The target is Tyrosine specific protein phosphatases domain-containing protein, from Acidobacteriota.

Target sequence: MDMTWITSRIAVGGGIWNEENMQELVRKGVTHIIDMQIEFDDRPLAEPHGVYVLYNPTDDDFQIKPPELFQRGVDFALEALSDDESKVYIHCAAGVHRAPMMTLAIMRVLGWSLEKAKDLIQTRRYVVDFADCYVESVERFMEIYERAQPETTR

Starting nanobody, numbered sequentially along the chain: QVQLVESGGGLVQAGGSLRLSCAASGFTSRVWRMEWYRQAPGKEREGVAYIRTNGHGTRYADSVKGRFTISRDNAKNTVYLQMNSLKPEDTAVYYCNVKAIDREGNSYNYWGQGTQVTVSA

Predicted structure:
Amino acid sequence: MDMTWITSRIAVGGGIWNEENMQELVRKGVTHIIDMQIEFDDRPLAEPHGVYVLYNPTDDDFQIKPPELFQRGVDFALEALSDDESKVYIHCAAGVHRAPMMTLAIMRVLGWSLEKAKDLIQTRRYVVDFADCYVESVERFMEIYERAQPETTR
Amino acid sequence: QVQLVESGGGLVQAGGSLRLSCAASGFTSRVWRMEWYRQAPGKEREGVAYIRTNGHGTRYADSVKGRFTISRDNAKNTVYLQMNSLKPEDTAVYYCNVKAIDREGNSYNYWGQGTQVTVSA
């Protein structure tokens, strides 16, 4: 199974193609999946294991992605992480473009700076390639997200 | 130190309205959801409404949908619950809950002390 842990609770990787792949994810403690593939839907494989799936497909077409794509993934991830035992796997086919893009948005919402989030993901998963348009898509979403946040007290 | 200060509870006749407020301060983790819960005598605490801090996603329990409105003040860390068309079955202690999350993904729940709402027939 092509999977890389970015934090103790968030992993990024390639496709889930068969039962053996799904069983390996479950053994590693994955409870929630964000499926970024347009080409394969994980839900039939995940259902027997009680693993929650967000089907959040997008093309790997190097185009600007709409904020709604990130909104769905972020909402799902925050809900999952609210349970201390949950672990989230974000994936596309190769785990090179679409899944790292979604993971970047999630880490940004958690409070990571853009540079530190990119660096951690890239350092942990060497094959990651942050396309400029995908990073821009994340940052456009973050502008909307941050504008809506209440003021925090330090 | 996190503080949640609830206000706006009281005694009201059926059909009346109340507005609850919860002022939140002292967070060091990112607040991502603010909620109202209630607990009637002899019952379990139940979710009433929540609002995500990004302005997207409000949700209501079926029993209050159309009568209650959750909102927040962008300039203040304050969440409101506007309760209209109150019924005796809405009688409960109402609790503010704030959900926060840190960079590692660890979740924190903070609870207010509660404010009593009593709806008389």

All structures and effects here are computed rather than measured, with each effect resting on how a model judges the predicted interface.

Problem: In the binder's CDR3, S107 rests against target S82 and hydrogen-bonds to the backbone of L81 and S82. What does S107T do?

Solution: It is expected to hurt, and the starting design remains the parent. The mutant cannot be placed reliably on the target. Threonine keeps the hydroxyl, so the trouble may be its extra methyl group, branching close to the backbone.

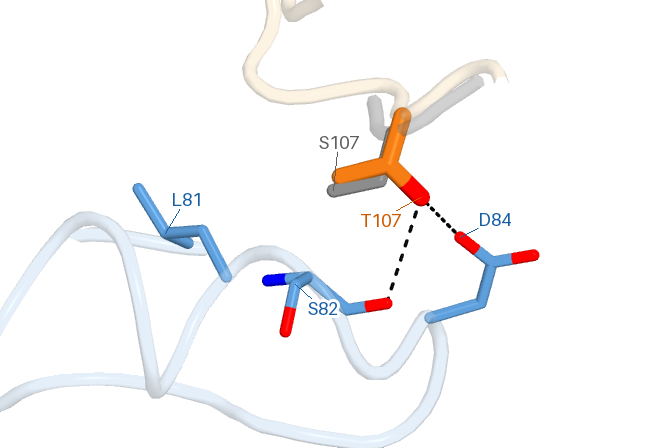
S107T beside target L81, S82 and D84, with the old side chain in gray, the new one in orange and target residues in blue. These views use one predicted model apiece and draw its polar contacts as dashes; the text goes by what most predictions agree on, which may be fewer bonds.

Problem: Binder G26, in CDR1, makes no lasting contact with the target. Does G26S matter?

Solution: The prediction is essentially unchanged, so the edit is dropped. S26 also stays clear of the target, which may be why it is tolerated. Binder W32 picks up a contact with target S82, to no evident benefit.

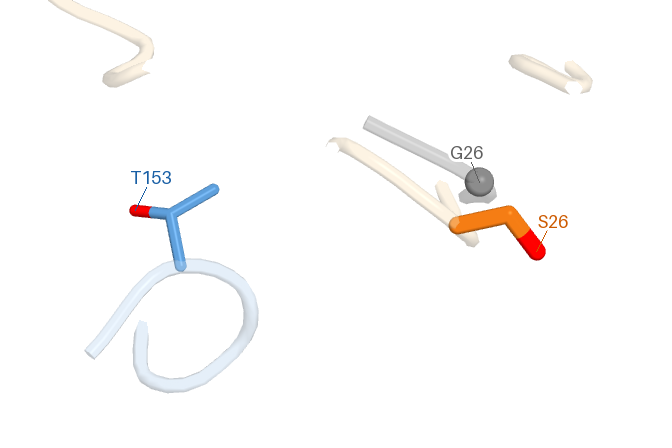
G26S, shown with target T153.

Problem: In CDR1, binder R30 lies against target V109, hydrogen-bonds to its backbone and forms a salt bridge with E146. Binder V31 only grazes target Q149. How does R30D/V31L fare?

Solution: This mutant comes out behind in the prediction and is set aside. Its position on the target is uncertain. A short, negative aspartate would probably lose arginine's hydrogen bond and repel E146, although the two edits cannot be judged separately.

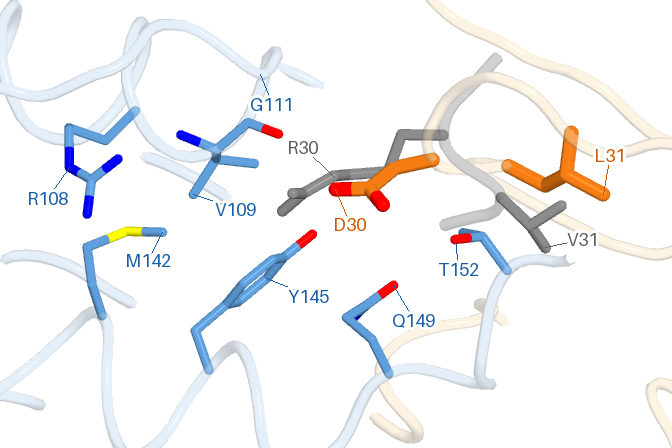
R30D/V31L, with target residues including R108, V109, Y145 and Q149.

Problem: Binder D102, in CDR3, just brushes target L110. What happens when D102N removes its charge?

Solution: The edit is computed to be neutral, and the parent keeps D102. Asparagine makes the same faint contact with L110. The two side chains have nearly the same shape, so the charge itself appears to count for little.

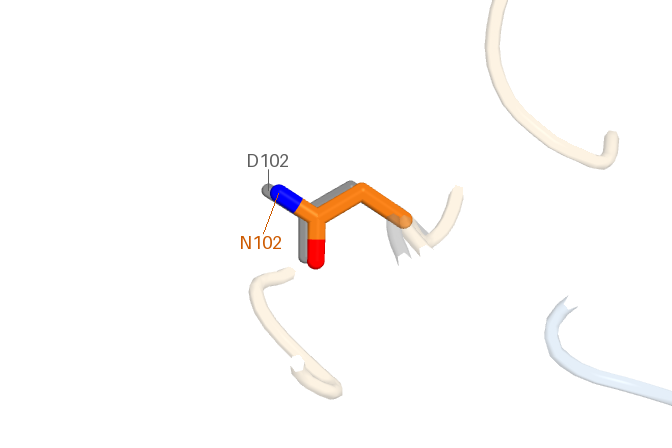
D102N, with no target residue near enough to draw.

Problem: What if D102Y puts an aromatic ring at that same binder position, on the fringe of target L110?

Solution: The change is computed to be unfavorable and is not kept. No dependable pose emerges. Since asparagine is tolerated, tyrosine's bulk may disturb the CDR3 loop, but the parent's contacts do not explain the loss.

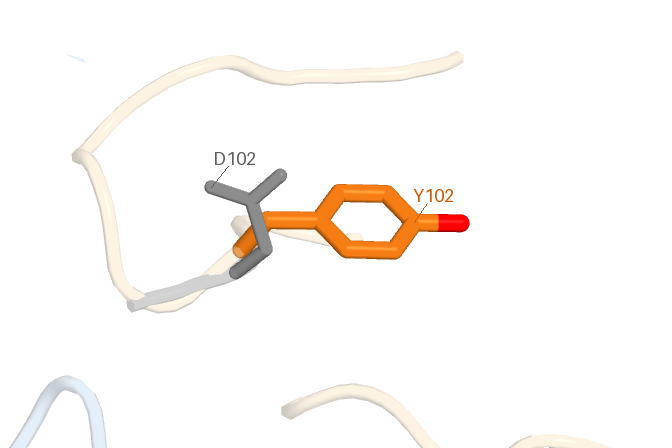
D102Y, with no target residue within drawing range.

Problem: In CDR3, binder R103 lies over target G111 and W112, and its backbone hydrogen-bonds to W112. What follows from R103L?

Solution: It is expected to help, and this mutant becomes the parent. Leucine keeps both the packing and the backbone bond. Further along the loop, binder E104 gains a backbone hydrogen bond to target T7, and binder N106 bonds to target R9. A compact hydrophobic side chain probably suits the tryptophan surface better than a long charged one, and may let the loop settle closer.

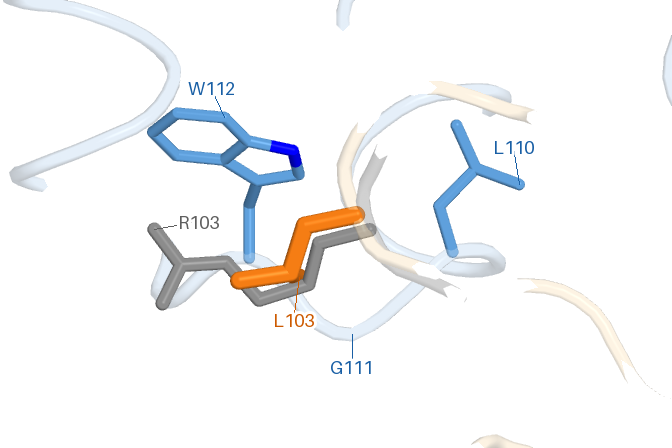
R103L beside target L110, G111 and W112.

Problem: Binder G55, in CDR2, has only a glancing contact with target A148. What does the larger side chain of G55H bring?

Solution: The mutant comes out level with the parent, so glycine stays. Histidine meets A148 just as lightly, suggesting that its ring finds little to engage.

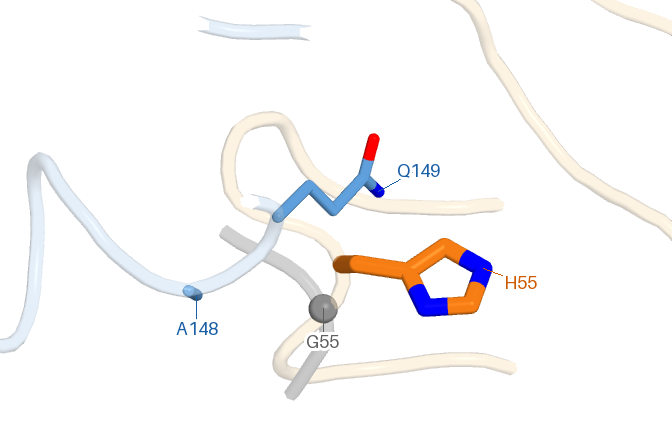
G55H near target A148 and Q149.

Problem: Binder N54, in CDR2, sits against target Y145. Binder S107 still touches target S82 and bonds to the backbone of L81 and S82. How does N54S/S107P compare with the parent?

Solution: It comes out ahead in the prediction, and both edits are carried forward. S54 still meets Y145, while P107 gives up serine's hydrogen bonds and nestles against target S82 and D84. Binder T53 gains a backbone hydrogen bond to target Q149, and binder N106 loses its bond to target R9. Proline restricts the backbone in a way that threonine cannot and may steady CDR3, but either edit could be responsible for the gain.

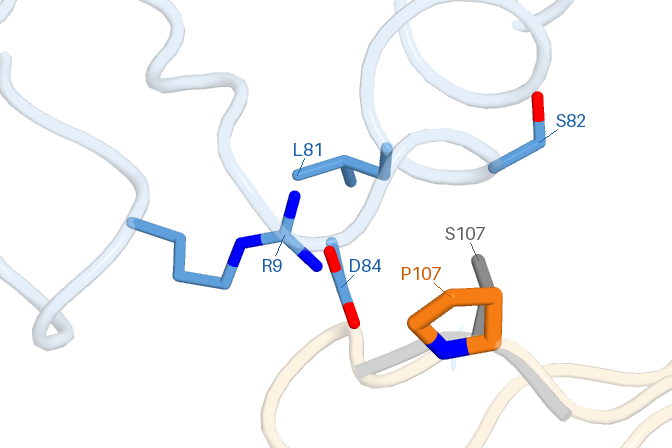
S107P beside target R9, L81, S82 and D84.

Problem: Binder V31 now leans on target T153, while binder D102 still skims target L110. What is the effect of V31S/D102P?

Solution: The pair is expected to hurt badly and is discarded. The model finds no convincing placement for it. Proline may bend CDR3 out of shape between binder I101 and L103, which both lie against the target, and serine offers less packing surface than valine. How the loss divides between them is unknown.

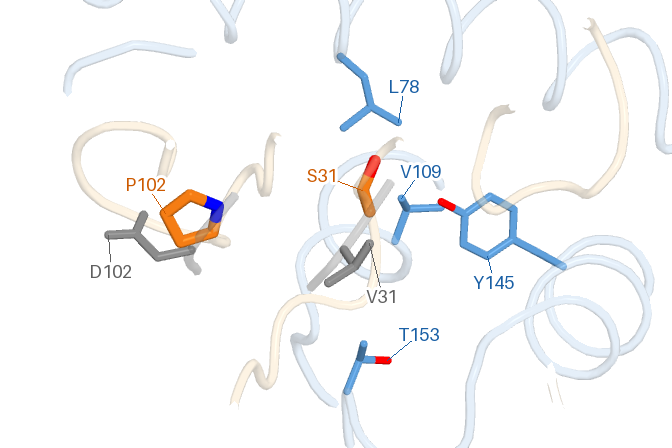
V31S/D102P laid onto the parent's pose, with target L78, V109, Y145 and T153.

Problem: The backbone of binder G105, in CDR3, hydrogen-bonds to target R9. What happens with G105N?

Solution: This edit is computed to be strongly unfavorable, and the parent stands. The resulting complex is too uncertain for its contacts to be read. Glycine takes little room and allows backbone angles that are difficult for most residues, and the loop may need either property to reach R9.

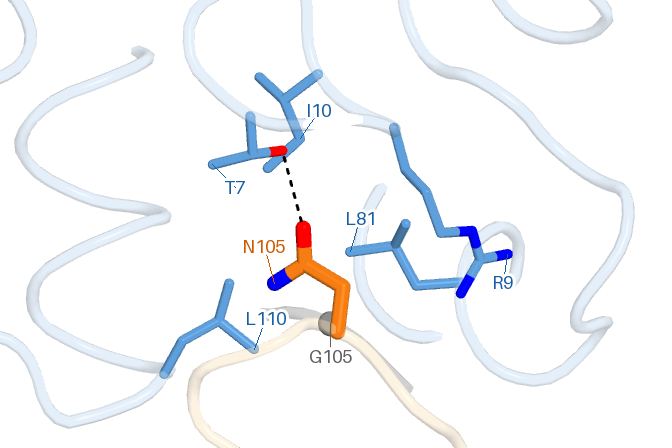
G105N with target T7, R9, I10, L81 and L110.

Problem: Binder L103 covers target G111 and W112, with a backbone hydrogen bond to W112. Does moving the side chain's branch, in L103I, make a difference?

Solution: No real difference is predicted, and leucine is retained. Isoleucine makes the same local contacts, though binder T53 loses its backbone bond to target Q149. This patch seems to accept either shape of medium-sized hydrophobic side chain.

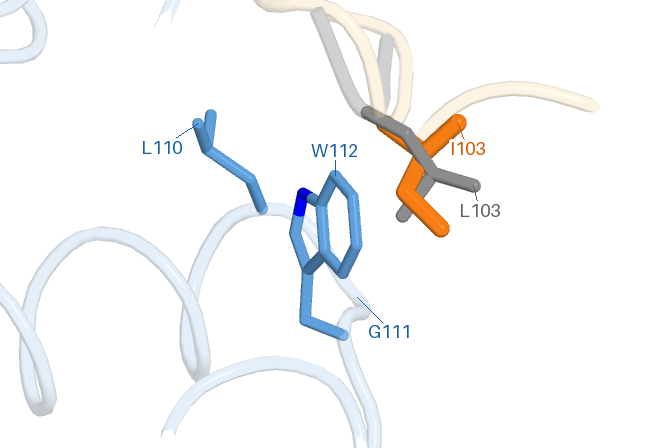
L103I beside target L110, G111 and W112.

Problem: Binder S29, in CDR1, has no consistent partner on the target. What does S29Y do?

Solution: It is computed to be favorable, and Y29 joins the parent. The tyrosine has no consistent partner either. The new contacts appear in CDR3, where binder E104 hydrogen-bonds to the backbone of target S8 and binder N106 regains its bond to target R9. An indirect effect on how the loops sit is possible, but no contact at position 29 explains the gain.

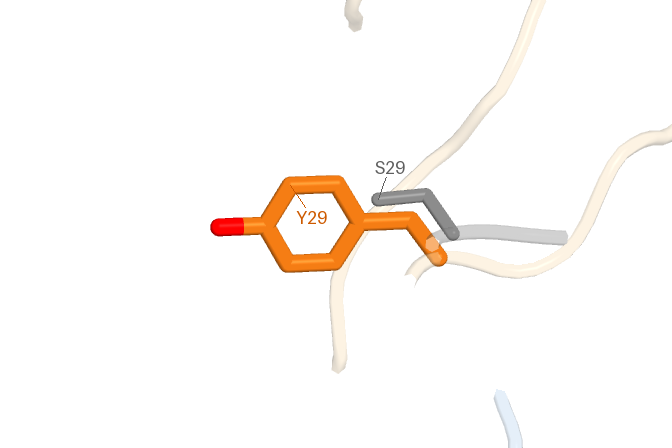
S29Y, with no target residue close enough to show.

Problem: In this parent, binder V31 only lightly meets target Q149. How does V31T fare?

Solution: The prediction rates it about the same, so valine remains. T31 rests on target T153, while binder R30 and N77 gain contacts with target G111 and T152, respectively. Threonine's resemblance to valine in shape may explain the tolerance, and the added contacts bring no clear advantage.

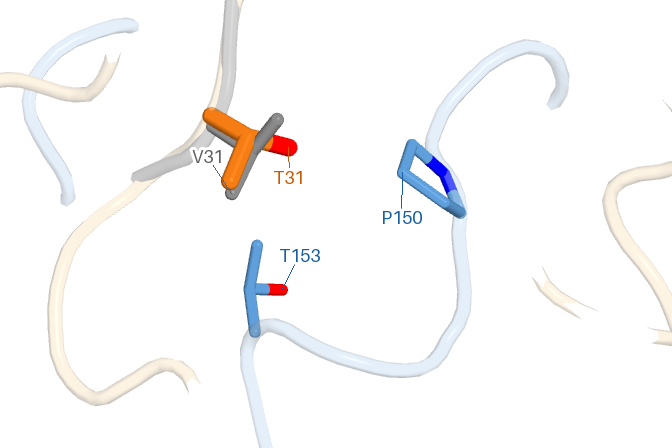
V31T near target P150 and T153.

Problem: In CDR2, binder Y50 makes no sustained target contact, and binder S54 touches target Y145. What comes of enlarging both with Y50W/S54M?

Solution: Together they are computed to be neutral, and neither is adopted. W50 stays off the target and M54 still meets Y145. Binder E104 gains a hydrogen bond to target S8, but binder R30 loses its salt bridge to target E146, and binder T53 loses a hydrogen bond to target Q149. These shifts may roughly cancel.

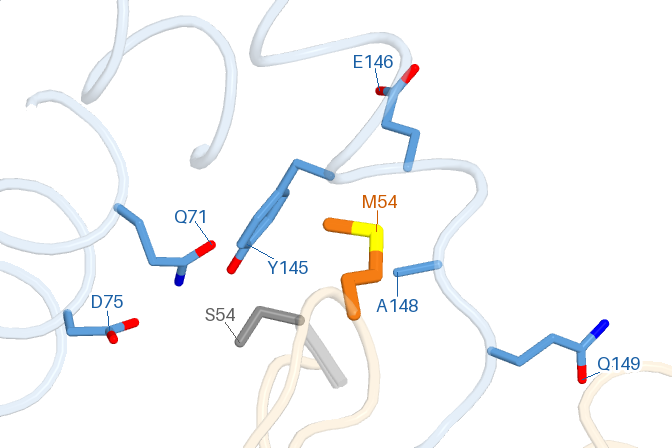
S54M among target residues including Q71, D75, Y145 and Q149.

Problem: Binder T28, in CDR1, has no stable contact with the target. Binder R30 still lies against target V109, bonds to its backbone and pairs with E146. What is the result of T28D/R30Y?

Solution: The mutant comes out far behind in the prediction and is rejected. D28 finds no partner. Y30 packs against target L78, V109, L110 and Y145 and hydrogen-bonds to Y145, while binder S54 gains a bond to target D75. Yet the E146 salt bridge and the bond to the V109 backbone are gone. Broader packing probably cannot replace these polar contacts, a reading consistent with R30D/V31L, though T28D may also contribute.

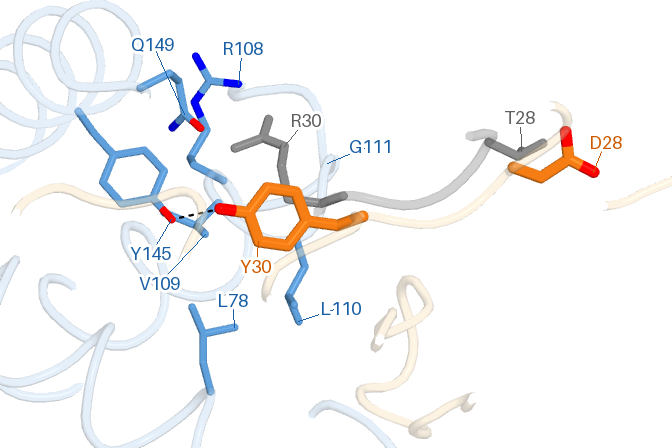
T28D/R30Y, with target residues including L78, V109, L110 and Y145.

The best design overall carries S29Y/N54S/R103L/S107P. It comes out far ahead of the starting nanobody in the prediction, and its interface is modelled with confidence.

Final sequence: QVQLVESGGGLVQAGGSLRLSCAASGFTYRVWRMEWYRQAPGKEREGVAYIRTSGHGTRYADSVKGRFTISRDNAKNTVYLQMNSLKPEDTAVYYCNVKAIDLEGNPYNYWGQGTQVTVSA

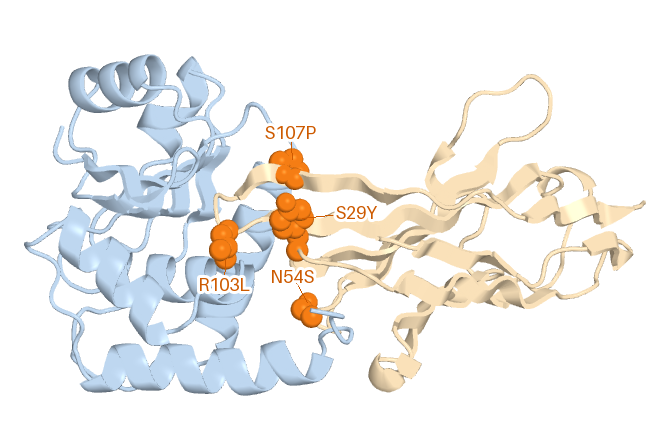
The whole final complex, with the target in pale blue, the binder in pale orange and the side chains that differ from the start as orange spheres.

For this target, the predictions favor a CDR3 that combines hydrophobic packing with backbone hydrogen bonds. Binder I101 sits against target L78, L81 and L110, and leucine or isoleucine at binder position 103 suits target G111 and W112. Binder E104, G105 and N106 bond along target T7 to R9, with glycine strongly preferred to asparagine at 105. Binder P107 fits against target L81, S82 and D84, although its predicted benefit is seen only together with S54.

In CDR1, the predictions favor Y29, for reasons that remain unclear, and point to keeping R30 for target E146 and the V109 backbone. Other contacts persist without being tested by any edit. Binder W32 covers target L78, binder R33 and R52 supply positive charge to target E79, and binder T53 and R72 hydrogen-bond to target Q149 and the A148 backbone, respectively.

The predictions argue against tyrosine at binder position 102, asparagine at 105 and threonine at 107. They also disfavor V31S/D102P and both mutants that replace R30, though that evidence comes only from paired edits. Extra contacts alone do not ensure a better predicted interface, especially when they come at the cost of a salt bridge or a bond to the target's backbone.